# Side-chain preferences of a helical minibinder against a *Hyperthermus butylicus* TIM barrel protein

The starting design was a 66-residue minibinder whose two helices lay against the xylose isomerase-like TIM barrel domain-containing protein of *Hyperthermus butylicus*. All structures and binding effects described here were computed, and none was tested experimentally.

Target sequence: MPEVQERTVKALVAAVRKAREAGAEIFNLHIGWRVWMDHRDIEQAAEVIKKLLEAAPDIVVTLETMYTRRMLGTFEDIRAIMEAVGSDRLRGS

Starting design: SDEEEERRVEAIIAALEEELEELEEEEDDDDDETRFFVRIAKSIIRSLVDAVRRYLRRLRRRRRRQ

Binder helix 1 ran alongside the target's first helix, from R7 to A22. Helix 2 rested on a largely hydrophobic surface formed by two target helices and the loop from F27 to W36. Each variant was compared with the parent sequence, the best design at that point.

## The hydrophobic face of helix 2

In I12->S + R35->S + F37->A + I40->V, the original residues had touched, respectively, target K18, E21 and A22; V35; Q5, V9 and V48; and I31, A45 and V48. Predicted affinity sank far below the parent's. No reliable pose emerged, perhaps because so much side-chain bulk was removed at once.

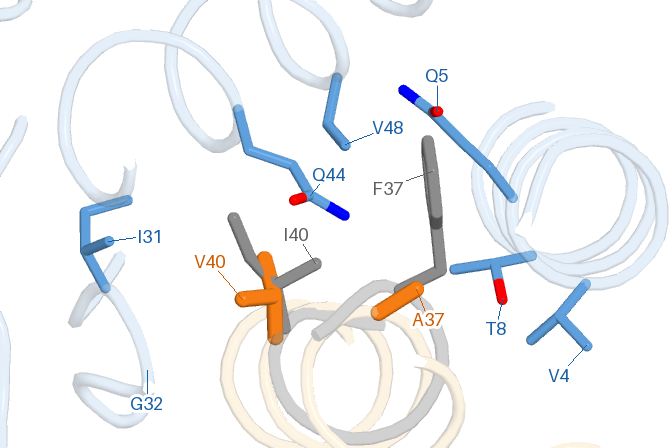
F37->A and I40->V near target Q5, T8, I31 and V48, with old side chains gray, new ones orange and target residues blue. Here and below, any dashes link polar atoms that lie close in one sampled model; the text goes by what most predictions agree on, which may be fewer bonds.

I40->L altered only the isoleucine lying against target I31, A45 and V48. Modelled binding went up, and this variant became the parent. Leucine kept I31 and V48, while binder F37 gained target V4 and T8. Different branching may have let the neighboring ring settle better.

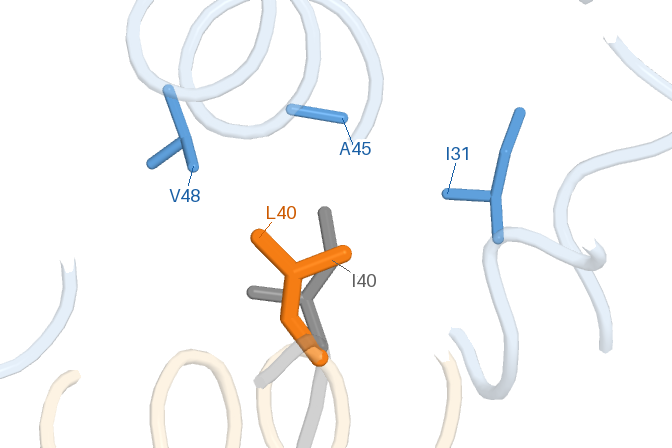
I40->L with target I31, A45 and V48.

F37->L + L40->Y + S47->F + A51->V changed the pair sharing target V48, a serine hydrogen-bonded to the target H30 backbone, and an alanine against target F27. The variant was a weaker predicted binder. L37 lost target V48, F47 could not supply the hydrogen bond, and V51 only grazed target A24, losses that Y40's wider packing apparently did not offset.

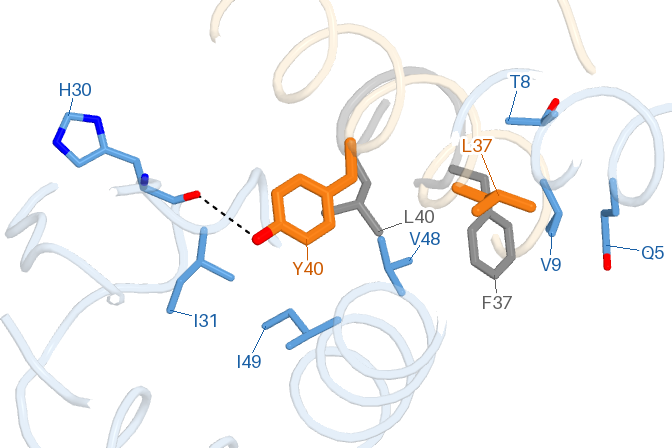
F37->L and L40->Y near target Q5, T8, I31 and V48.

D32->T + F36->L + L48->W + Y55->D replaced two residues on target V35 and W36, a leucine among target A15, V16, A19 and F27, and a tyrosine on target A22 and G23. The variant was expected to lose much affinity. The pose shifted: W48 reached target L12 and L52, L36 moved to target M1 and V4, and T32 and D55 made no stable contact. The bulky indole may have contributed to the displacement.

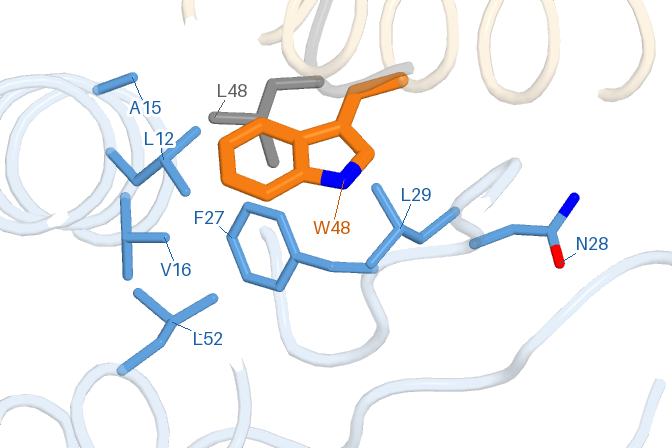
L48->W among target L12, A15, V16, F27, L29 and L52.

F36->M exchanged the ring spanning target V35, W36, D41, Q44 and A45. In the model, it strongly disfavored complex formation. Methionine retained only V35, suggesting that a flexible chain could not fill a site suited to a broad, flat ring.

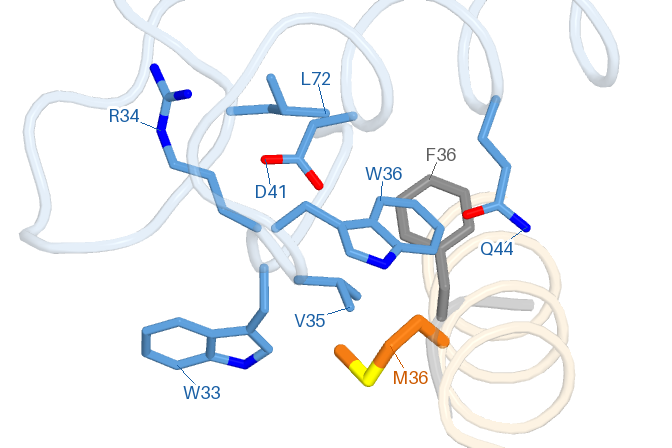
F36->M near target V35, W36, D41 and Q44.

## The target loop and flanking contacts

S47->Q lengthened the residue that touched target L29 and bonded to the H30 backbone. The computed verdict was a greatly impaired binder. Glutamine kept both interactions, but binder R39 and S43 lost their bonds to the backbone of target R34 and H30. The longer chain may have unsettled the loop contacts in this background.

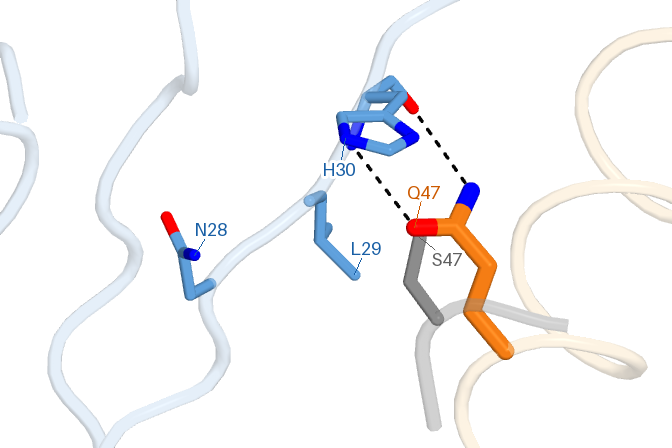
S47->Q beside target N28, L29 and H30.

L16->R + E33->R + F36->L + Y55->K replaced residues touching, in turn, target A15; M1 and W36; the pocket beside V35; and A22 and G23. Affinity probably fell far below the parent's. R33 formed a salt bridge with target E47, but L36 lost target D41 and A45, and K55 kept only G23. The new polar contact seemingly could not repay the lost packing.

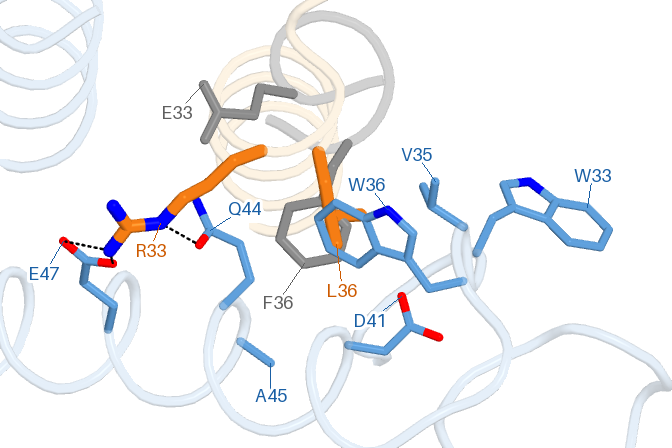
F36->L and E33->R near target W36, Q44 and E47.

D32->V + F36->K + S47->L + L48->I changed the pair on target V35 and W36 and the residues against target L29 and F27. Predicted binding dropped sharply, and the binder could not be placed with confidence. Burying lysine's charge was a plausible cause, though it was not isolated.

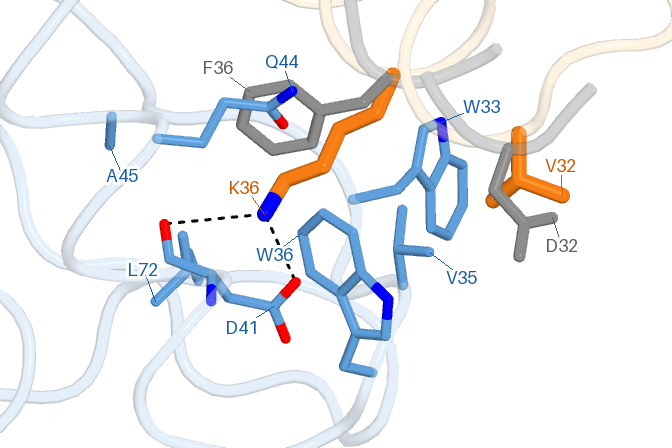
F36->K and D32->V near target V35, W36 and D41.

A15->E + T34->S + F36->M altered an alanine without stable contacts, a threonine grazing target V4, and the ring beside target W36. This was a much weaker binder in the prediction. E15 paired with target K18 and S34 bonded to target Q5. Methionine kept most of the ring's neighbors this time, but presumably packed less well against them.

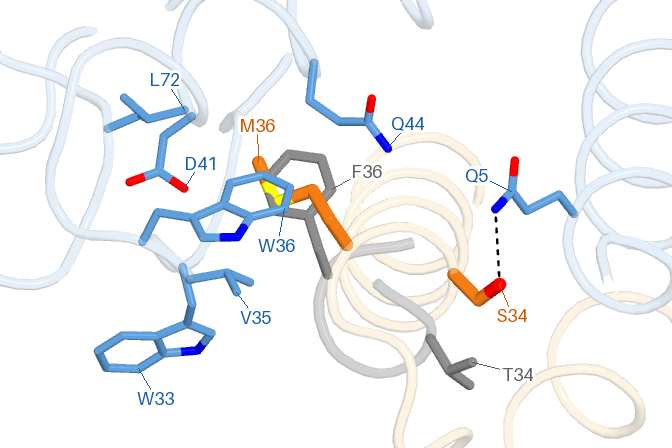
F36->M and T34->S near target Q5, V35, W36 and Q44.

I12->W + F37->Y + S43->A enlarged residues on target K18 and A22 and on target T8 and V48, and removed a hydroxyl bonded to the target H30 backbone. A large loss of affinity was expected. No dependable pose was found, so crowding could not be distinguished from loss of the bond.

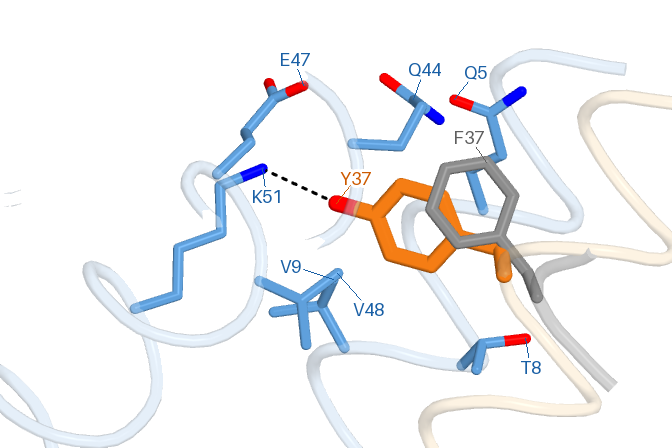
F37->Y near target Q5, T8, Q44 and V48.

A15->E + E26->L + S47->Q + Y55->E changed two helix 1 residues lacking stable contacts, the serine at target H30, and the tyrosine on target A22 and G23. The combination likely favored complex formation and became the parent. E15 paired with target K18, while binder E19 and E22 gained salt bridges with target R7, which L26 only brushed. Q47 kept the backbone bond, and E55 touched target G23 and A24. Charge pairing may explain the gain, but no mutation could be credited individually, and S47->Q alone had fared very poorly.

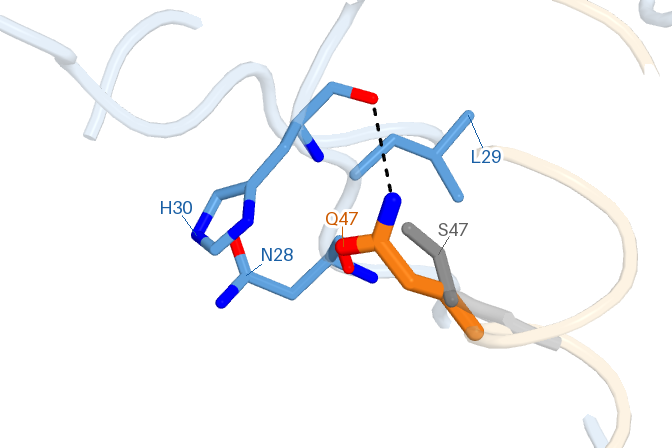
S47->Q with target N28, L29 and H30.

D32->P replaced the aspartate against target V35 and W36. The variant was computed to be roughly equivalent, and the parent was retained. Proline made only glancing contact with either, suggesting that this packing contributed little; proline is also often tolerated at the start of a helix.

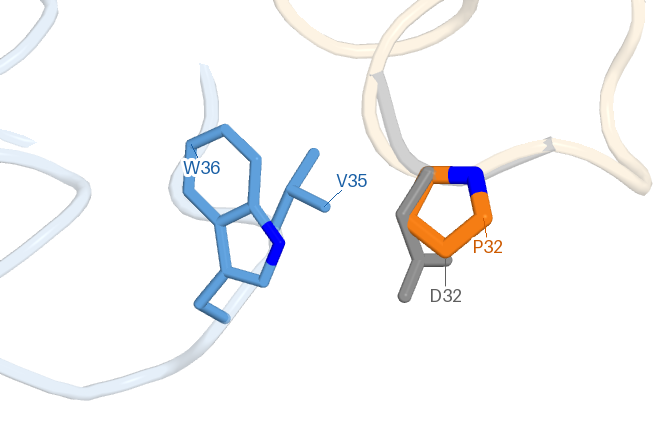
D32->P beside target V35 and W36.

## The groove and its rim

R8->I + I12->K + F36->L + A41->I changed two residues near target E21, the ring beside target W36, and an alanine against target T8 and L12. Predicted affinity sank far below the parent's, with no convincing pose. Isoleucine may have crowded position 41, although losing F36 could have sufficed.

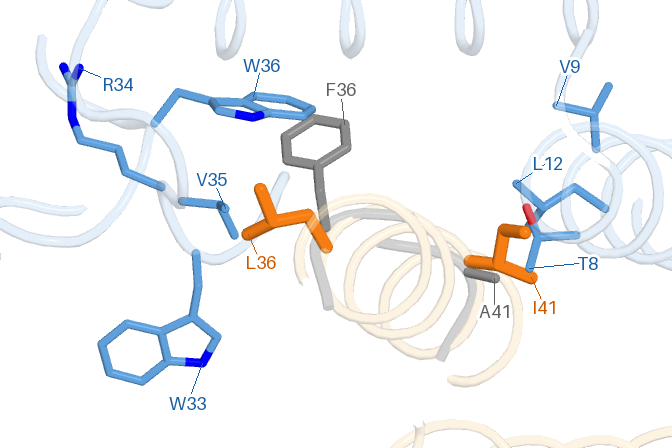
F36->L and A41->I near target T8, L12, V35 and W36, with the variant laid onto the earlier design's pose.

F37->I + L40->E + A41->T + R54->K replaced the pair on target V48, the alanine on target T8 and L12, and an arginine without stable contacts. Modelled binding went down. The binder shifted, I37 and E40 left V48 for target V35, T41 kept only T8, and K54 remained free. A carboxylate was probably ill suited to the nonpolar site at position 40.

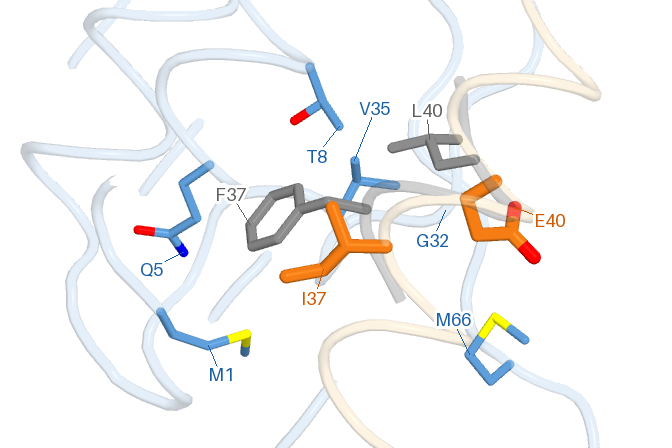
F37->I and L40->E near target Q5, T8 and V35, with the old binder laid onto the new pose.

R35->W replaced an arginine resting on target V35. The variant was a weaker predicted binder. Tryptophan found no additional partner, and the salt bridges from binder E19 and E22 to target R7 disappeared. The local contacts did not explain that distant change.

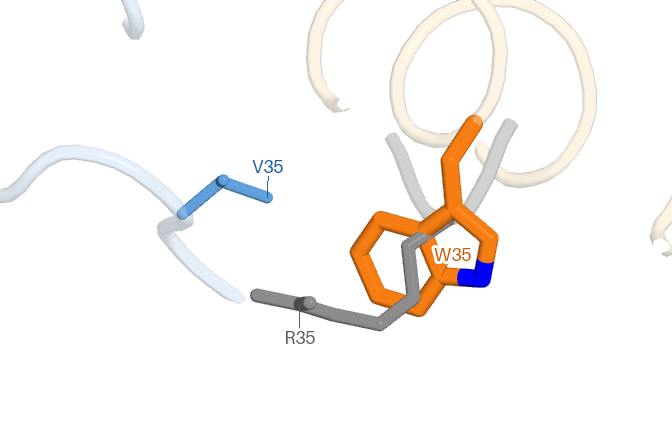
R35->W beside target V35.

E5->R + T34->S + F36->M altered a glutamate without stable contacts, the threonine on target V4, and the ring beside target W36. The variant was expected to lose affinity. R5 bonded to the target A22 backbone and S34 kept V4, but M36 touched only target V35, and the bridges to target R7 were lost. Poor filling of the ring's pocket again seemed likely.

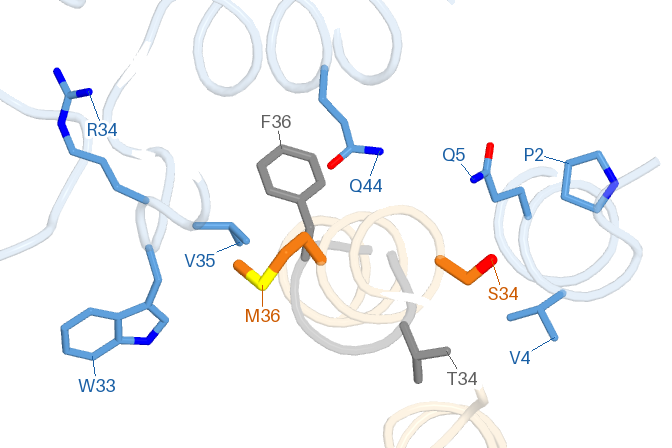
F36->M and T34->S near target V4, V35 and Q44.

L40->I + Q47->D + E55->T changed the residues on target I31 and V48, L29 and H30, and G23 and A24. The combination likely favored complex formation and was carried forward. I40 regained target A45, D47 bonded to both the backbone and side chain of target H30, and T55 bonded to the target G23 backbone. Binder R39 also recovered its bond to target R34. These polar contacts may have driven the gain, so the result did not establish isoleucine as preferable to leucine.

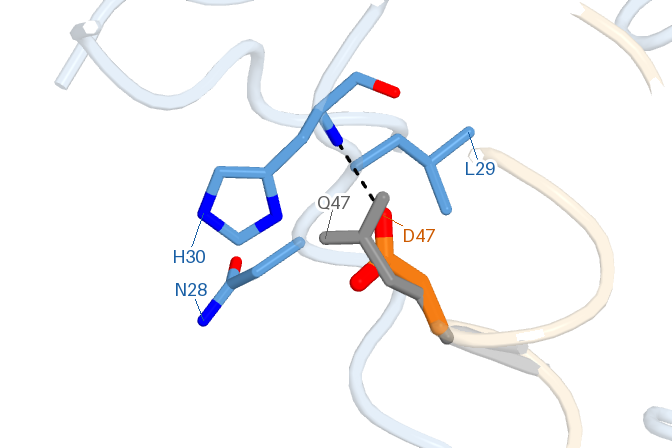
Q47->D with target N28, L29 and H30.

## The interface as a whole

The last variant was the best overall, with a confidently modelled interface and predicted binding far better than the start's. Its net mutations were A15->E + E26->L + S47->D + Y55->T.

Final design: SDEEEERRVEAIIAELEEELEELEELEDDDDDETRFFVRIAKSIIRDLVDAVRRTLRRLRRRRRRQ

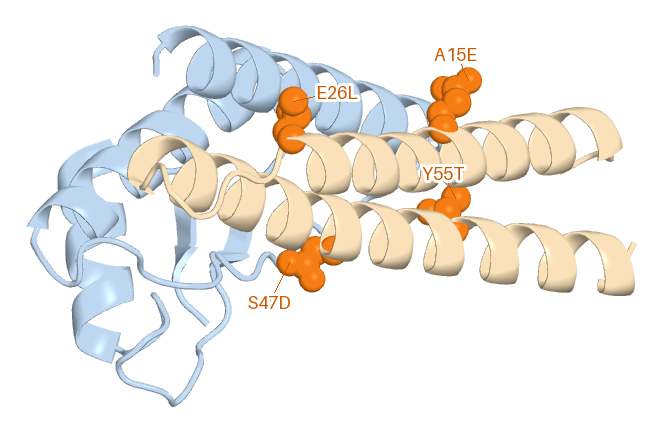
The final complex, with the target pale blue, the binder pale orange and side chains that differ from the start as orange spheres.

The predictions favored a hydrophobic helix 2 with phenylalanine at 36, against target V35, W36, Q44 and A45, and at 37, against target T8 and V48. Every variant replacing either ring fared worse, although only F36->M was tested alone. Position 40 suited leucine or isoleucine. Binder A41, I44, I45 and L48 completed the core around target L12 and A15, while I12 covered target K18 and A22.

At the rim, the predictions favored hydrogen bonds to the target's loops from binder R39, S43, D47 and T55, and glutamates at 15 and 22 facing target K18 and R7. These preferences emerged from combinations, and position 47 depended on context. The models argued against tryptophan at 35 and, less directly, against charge at 36 or 40 and added bulk at 41 or 48. No new peripheral contact made up for losing F36.